Substitutions in a minibinder against a YmaF family protein

The starting design is an 80-residue, mostly helical minibinder that lies across the strands and neighbouring loops of its target, a YmaF family protein from Bacillota. All structures and binding effects described here are computed predictions, not experimental measurements.

Target sequence: MDSYRGRYPYRRNHIHEYEGATTFNDGHIHRYKGYTGRPIPTGAGHVHYYRGYTTLNDRHRHEYYGYTSVPIPVPGGHIHYINGRTTYVDGHIHRYEDRVSQQIYR

Starting design: GEEEEELSEKEAIREHAGIARADLALALGLSSKEAVDPDSEFGRRFQAAHDKLMKKDFKSEREMRRAIRRMKRRILKALQ

Modelled complex:
């Protein structure tokens, strides 16, 4: 009895905030900060999409984007991991790995 | 309470592609860590496909879902 699940209300429940620094590559780092999108339901719970741009360092910035891990339970809610690569700009990329905040309800 | 919202075209792509990503990770038997690893063959292939999907201007939701289904098939075939 699944014919009525095309529009799933859980995706308006919450988002997460993240911030951090990339790996050191090509003689510098970048910082990043942002918010994920709303929940995307999966068989193992949910994930979130995220995207953004790094800070301007060494006269350039990188775009980054991806999907979080599934939820990781913590007291009071859950968090997710992010792990990814930036876009290739100015001859290099950076990597990032971080935790997002607990859920932020809107 | 919680009302359904109409998704923008880009949000719809992200949502359907995200579900497809989870389906692929399951079908390929990936652990949670492997599924988010950007340097894995899966990570590289999915990211390249996702980038292409985000650049397309789909004429309908049906066209978008078909493109994502083809992407799933290609990645599964390449990594099975």
């Amino acid at each position: 009895m699944d014919s009525y699940r095309g529009r799933y209300p859980y995706r308006r429940n919450h988002i997460h905030e993240y911030e951090g620094a990339t790996t050191f590559n090509d003689g510098h780092i970048h910082r990043y900060k942002g918010y994920t999108g709303r929940p995307i339901p999966t068989g193992a719970g949910h994930v979130h999409y995220y995207r953004g741009y790094t800070t301007l360092n060494d006269r350039h910035r990188h775009e980054y984007y991806g999907y979080t891990s599934v939820p990781i339970p913590v007291p009071g809610g859950h968090i997710h991991y992010i792990n990814g690569r930036t876009t290739y700009v100015d001859g290099h990329i950076h990597r990032y790995e971080d935790r997002v905040s607990q859920q932020i309800y809107r | 309470g919680e009302e359904e919202e109409e998704l923008s075209e880009k949000e719809a792509i992200r949502e359907h592609a995200g579900i497809a990503r989870a389906d692929l990770a399951l079908a390929l038997g990936l652990s949670s860590k492997e599924a988010v690893d950007p340097d894995s063959e899966f990570g590289r292939r999915f990211q390249a496909a996702h980038d292409k999907l985000m650049k397309k201007d789909f004429k309908s939701e049906r066209e978008m879902r078909r493109a994502i289904r083809r992407m799933k098939r290609r990645i599964l075939k390449a990594l099975q």

The binder's first and third helices meet over target Tyr67. Binder Arg21, Phe46 and His50 rest against it, while His50 and the backbones of Arg14 and Gly18 form hydrogen bonds with it. Nearby, binder Gln47 and Asp51 lie on target Tyr65, and binder Glu15, Ile19 and Ala22 cover the target loop carrying Ile40 and Thr42. Salt bridges join binder Glu5 to target Arg38, and binder Asp39 to target Arg85 and Arg95. Each trial is compared with the working design, meaning the best design so far.

The first trial puts tyrosine in place of Glu11 in the first helix and glycine in place of Asp51 in the third. The predicted effect is neutral. Glu11 has no steady partner, and the tyrosine only grazes target Tyr49 and Arg51, while glycine gives up the aspartate's hydrogen bond and packing with target Tyr65. The binder shifts, losing some of its hold on target Tyr67 but reaching Gly43, Ala44 and Tyr81. These gains and losses may offset each other, and neither substitution is kept.

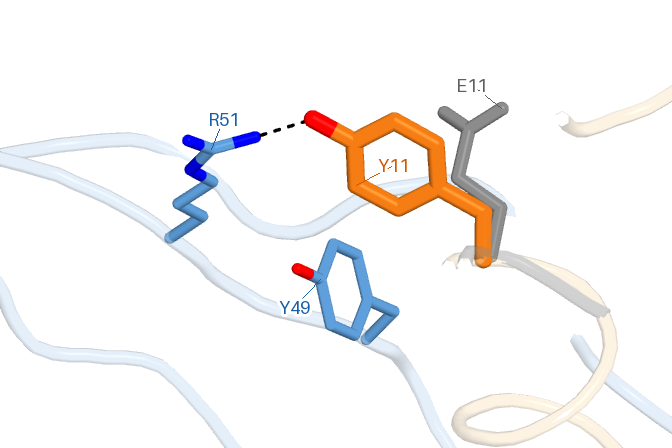
Tyrosine (orange) in place of Glu11 (gray) near target Tyr49 and Arg51 (blue), with the old binder laid onto the new pose. Here and below, any dashes link polar atoms that lie close in one sampled model; the text counts only contacts that most of the models share.

Histidine in place of Arg21, in the first helix, is expected to make little difference. The long arginine lies against target Tyr67, whereas the shorter, polar ring hardly reaches it. Elsewhere, binder Ser32 comes to rest on target Tyr81. The arginine's contact seems to be dispensable, but with nothing gained, the working design stays as it is.

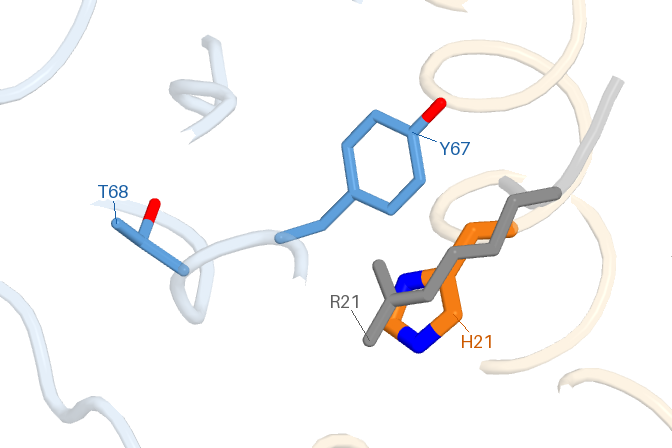
Histidine in place of Arg21, with target Tyr67 and Thr68.

Next comes methionine in place of Leu7, in the loop between the binder's opening strand and first helix. Predicted binding is about the same. Leucine brushes target Arg38 and methionine brushes target Arg51, so one nonpolar side chain replaces another without finding a snug site. Leu7 stays.

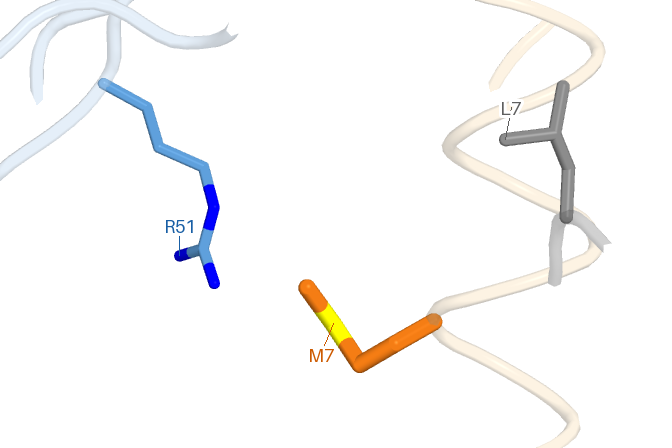
Methionine in place of Leu7 near target Arg51, with the old binder laid onto the new pose.

Arginine in place of Gln47, in the third helix, is expected to help. Glutamine already rests on target Tyr65, and arginine keeps that packing while adding a hydrogen bond to the same residue. Its long chain and flat guanidinium group suit an aromatic neighbour, which may explain a gain that comes despite the loss of the hydrogen bond between binder Gly18 and target Tyr67. Arg47 enters the working design.

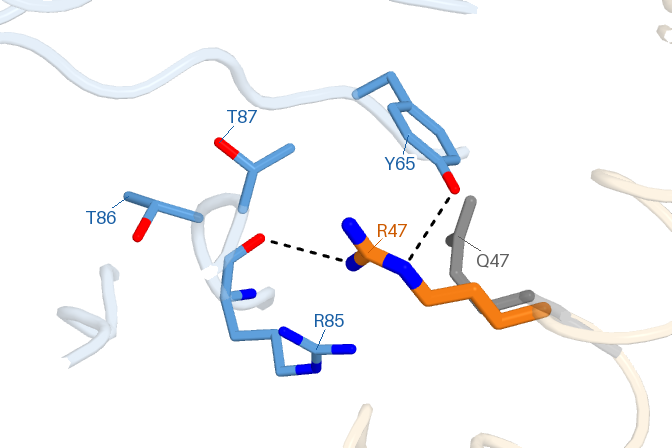
Arginine in place of Gln47, with target Tyr65, Arg85, Thr86 and Thr87.

With phenylalanine in place of the new Arg47, the design is expected to bind about equally well. The ring cannot make the hydrogen bond to target Tyr65, but it lies against both Tyr65 and Gly66. Binder Arg14 and Arg21 gain hydrogen bonds to target Tyr49 and the Tyr67 backbone, respectively, and binder Asp39 settles against target Arg95. Broad packing, perhaps aided by these adjustments, seems able to stand in for the lost bond. Arg47 is retained.

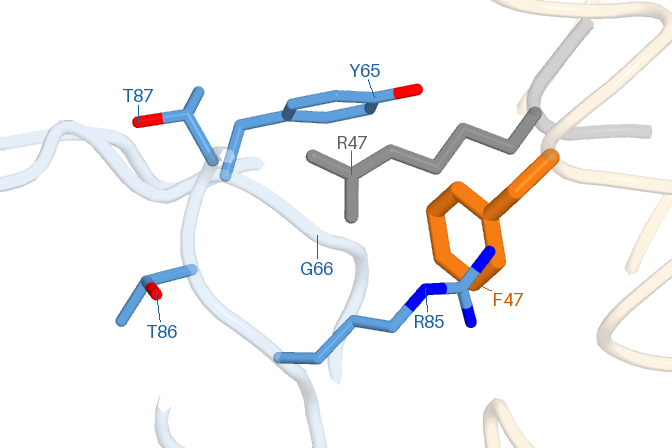
Phenylalanine in place of Arg47, with target Tyr65, Gly66 and Arg85 to Thr87.

The following trial combines glutamine in place of Leu26, in the first helix, with proline in place of Glu61, in the fourth. The predicted effect is positive. Neither position has a steady target contact before or after, and the only addition, binder Asp39 against target Arg95, also appears in the preceding neutral trial. The contacts therefore do not explain the result, and neither substitution can be credited alone. Both are carried forward.

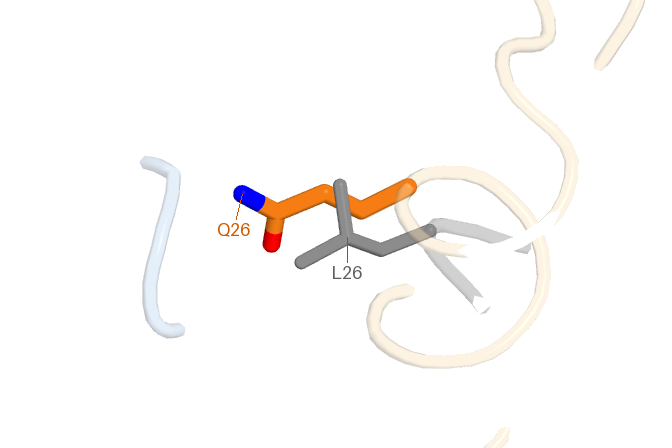
Glutamine in place of Leu26, with no target residue close enough to be drawn.

Lysine in place of Gly18 and glycine in place of Ala22, both in the first helix, are together expected to hurt severely. In the working design, Gly18 sits just within reach of target Val47 and Tyr67, and Ala22 rests on target Thr42. The variant cannot be placed on the target with confidence, so its contacts are unknown. Lysine may be too bulky where the helix passes so close, and glycine removes a packing methyl group and tends to loosen helices. Either or both could be responsible, and the pair is dropped.

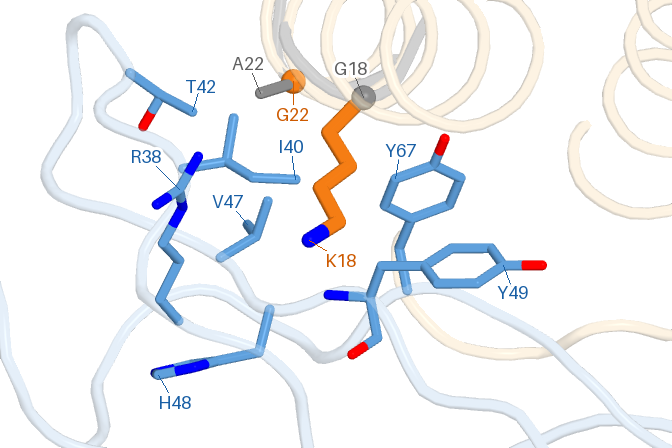
Lysine in place of Gly18 and glycine in place of Ala22, laid onto the earlier design's pose near target Ile40, Thr42, Val47, Tyr49 and Tyr67.

A design with tyrosine in place of Glu15, also in the first helix, is expected to be a stronger binder. By this stage the glutamate only skims target Ile40, Pro41 and Tyr67. Tyrosine fits against target Gly6, Arg7, Tyr8, Ile40 and Pro41 and forms a hydrogen bond with the Arg7 backbone. The pose shifts, bringing binder Glu9 and Ala12 onto target Tyr4 and restoring the salt bridge from binder Glu5 to target Arg38. A large ring with a polar tip plausibly lets the binder grip the target's N-terminal stretch and Ile40 loop together. Tyr15 is kept.

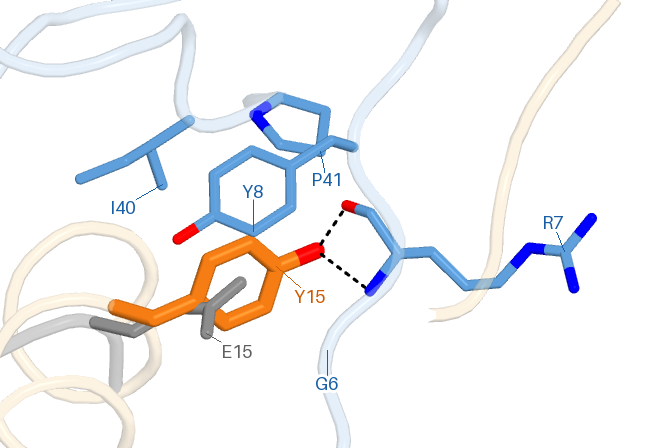
Tyrosine in place of Glu15, with target Gly6, Arg7, Tyr8, Ile40 and Pro41.

For leucine in place of Glu4, in the opening strand, together with leucine in place of Ala22, the predicted effect is negative. Position 4 moves from target Arg5 to Arg7. Leu22 keeps alanine's contact with target Thr42 and extends to Val47, while binder Gly18 loses the hydrogen bond to target Tyr67 that the working design has regained. The larger residue at 22 may crowd the helix, though this trial alone cannot separate the two substitutions. Neither is adopted.

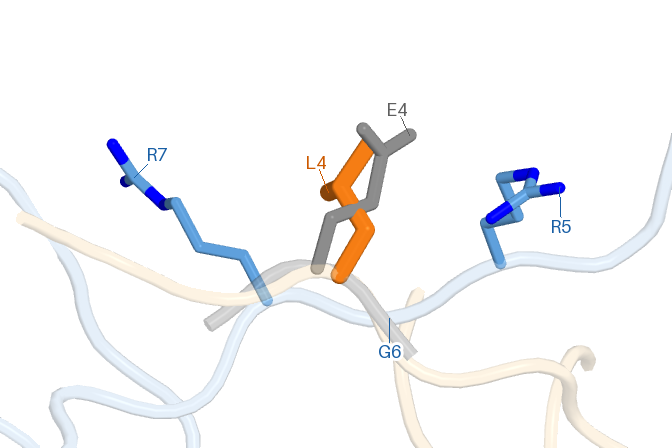
Leucine in place of Glu4, with target Arg5, Gly6 and Arg7.

Leucine in place of Phe46, in the third helix, is expected neither to help nor to hurt. The phenylalanine leans on target Tyr67, and leucine has no lasting contact with the target. Binder His50 picks up packing with target Tyr65, which may compensate, or the ring may simply contribute little. The working design keeps Phe46.

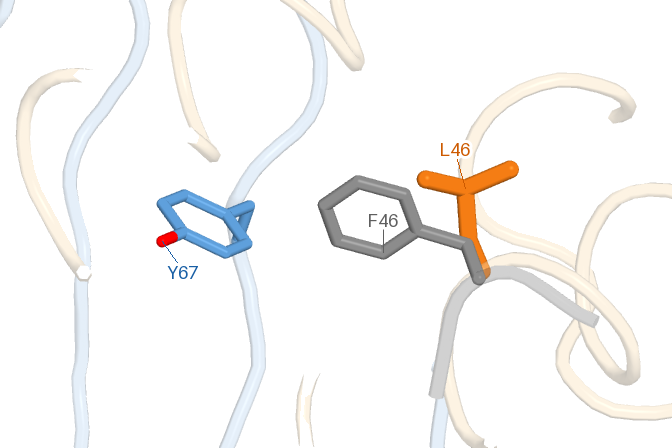
Leucine in place of Phe46, with target Tyr67.

In the opening strand, aspartate in place of Glu3 leaves predicted binding essentially unchanged. Glutamate lies against target Tyr10 and forms a hydrogen bond with it. The shorter aspartate lies along target Tyr8, Pro9 and Tyr10, with its backbone bonded to that of Tyr8. Either acid appears to fit here, and Glu3 remains.

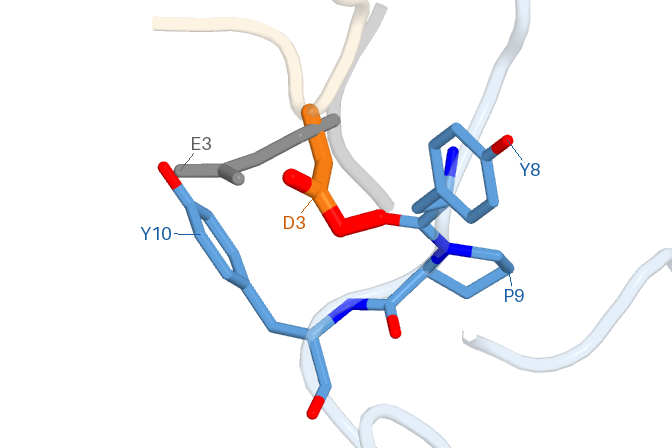
Aspartate in place of Glu3, with target Tyr8, Pro9 and Tyr10.

Leucine in place of Glu4 is then tried alone, and its predicted effect is neutral. Packing again moves from target Arg5 to Arg7. Binder Glu6 gains a hydrogen bond to target Ser3, binder Tyr15 slips off target Tyr8, and binder Gly18 again loses its bond to target Tyr67. Since all this is tolerated, Leu22 is the likely cause of the earlier pair's setback, and the lost Gly18 bond is not enough to account for it. Glu4 stays.

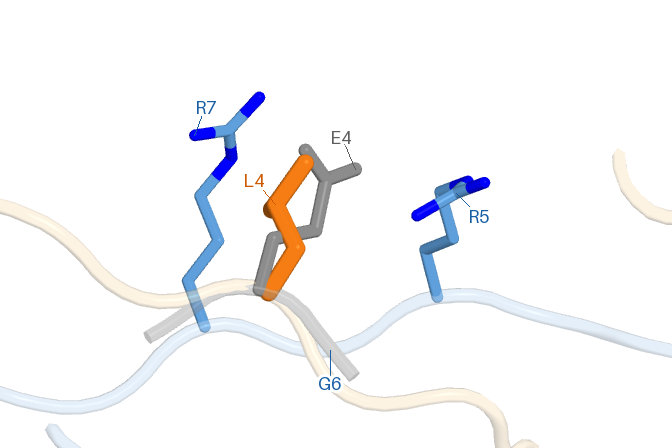
Leucine in place of Glu4 as a single substitution, with target Arg5, Gly6 and Arg7.

Glutamine in place of Arg47 restores the starting residue, and the result is expected to be a weaker binder. In the current pose, arginine has both packing and a hydrogen bond with target Tyr65, and it also bonds to the backbone of target Arg85. Glutamine makes only glancing contact with Tyr65. Binder Ser32 gains target Tyr81, while binder Tyr15 and Gly18 suffer the same losses as in the preceding neutral trial. That points to poorer coverage of Tyr65, which both arginine and phenylalanine seem large enough to provide. Arg47 is kept.

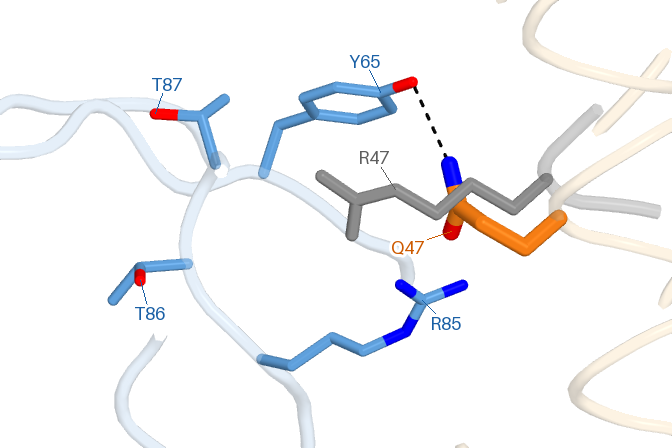
Glutamine in place of Arg47, with target Tyr65, Arg85, Thr86 and Thr87.

In the second helix, alanine in place of Ser32 is expected to help. Serine lightly touches target Ser69 and Val70, whereas alanine sits against target Tyr81. Binder Arg47 loses its bond to the target Arg85 backbone, so that bond appears inessential. Serine also reaches Tyr81 in some earlier variants without an overall gain, which suggests that the benefit lies in offering the ring a nonpolar methyl group, or in alanine's preference for helices. Ala32 joins the working design.

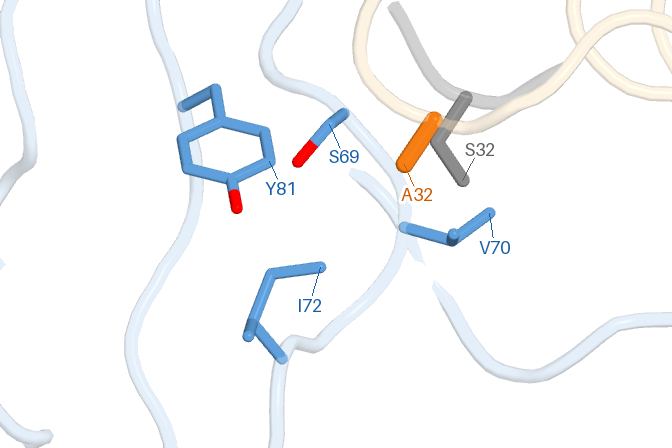
Alanine in place of Ser32, with target Ser69, Val70, Ile72 and Tyr81.

Phenylalanine in place of Arg21 has a positive predicted effect. Both side chains lie on target Tyr67, and the only new contact is binder Pro38 against target Arg85. The gain probably reflects the kind of surface presented, since a nonpolar ring is easier to bury against tyrosine than a charged group. This fits the neutral result with histidine, whose smaller, more polar ring scarcely reaches Tyr67. Phe21 is carried forward.

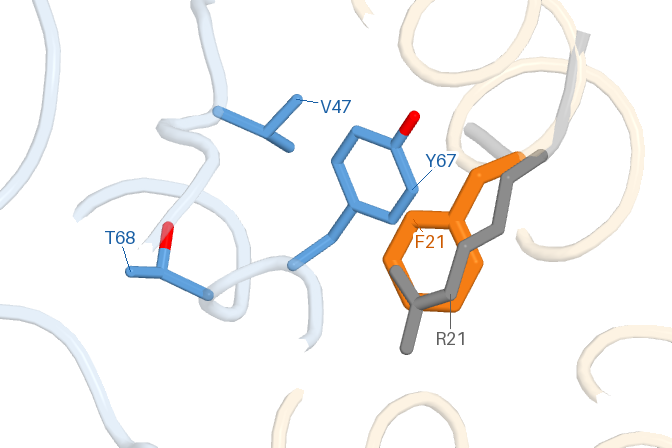
Phenylalanine in place of Arg21, with target Val47, Tyr67 and Thr68.

Asparagine in place of Gln26, combined with methionine in place of Ala32, is expected to hurt. Position 26 loses a faint contact with target Ala44. Methionine lies against target Ser69 and Ile72, leaving target Tyr81 to binder Val36. Farther away, binder Glu3 loses its backbone pairing with target Tyr8, binder Leu7 trades target Arg5 and Gly6 for Tyr8, and binder Arg47 approaches the like charge of target Arg85. The long methionine may disturb the fit, but its effect cannot be separated from the asparagine's. Both are discarded.

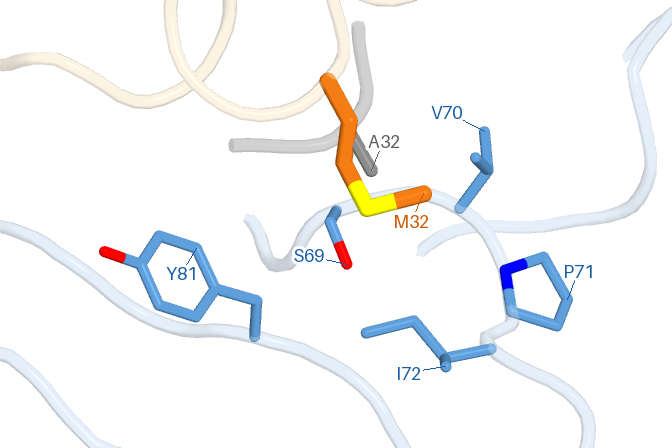
Methionine in place of Ala32, with target Ser69 to Ile72 and Tyr81.

The best design overall carries Tyr15, Phe21, Gln26, Ala32, Arg47 and Pro61. It is expected to be a much stronger binder than the starting design, and its interface is predicted with confidence.

Final design: GEEEEELSEKEAIRYHAGIAFADLAQALGLSAKEAVDPDSEFGRRFRAAHDKLMKKDFKSPREMRRAIRRMKRRILKALQ

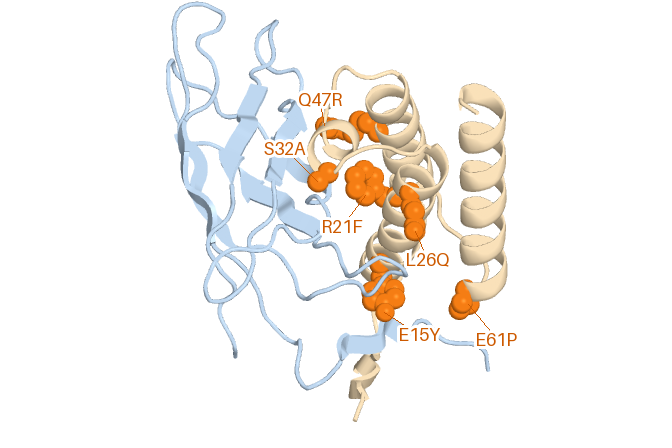
The whole final complex, with the target pale blue, the binder pale orange and the side chains that differ from the start as orange spheres.

The predictions favor a binder that covers this target's tyrosines with side chains of matching size. That means a nonpolar ring at binder position 21 against target Tyr67, a large residue such as arginine or phenylalanine at 47 against target Tyr65, and a small alanine at 32 against target Tyr81. They also favor tyrosine at 15, between the target's N-terminal stretch and Ile40 loop. In the final model, the binder's acidic opening strand pairs with that stretch and meets target Arg5 and Arg38, binder Asp39 bridges target Arg85 and Arg95, and binder His50 holds target Tyr67. Gln26 and Pro61 are supported only as a pair, although the proline ends up against target Asp2 and Tyr4.

The changes to avoid are a return to glutamine at 47 and, on the less certain evidence of paired substitutions, bulky side chains at 18, 22 and 32. Where the first helix passes close to the target, the predictions favor keeping Gly18 and Ala22.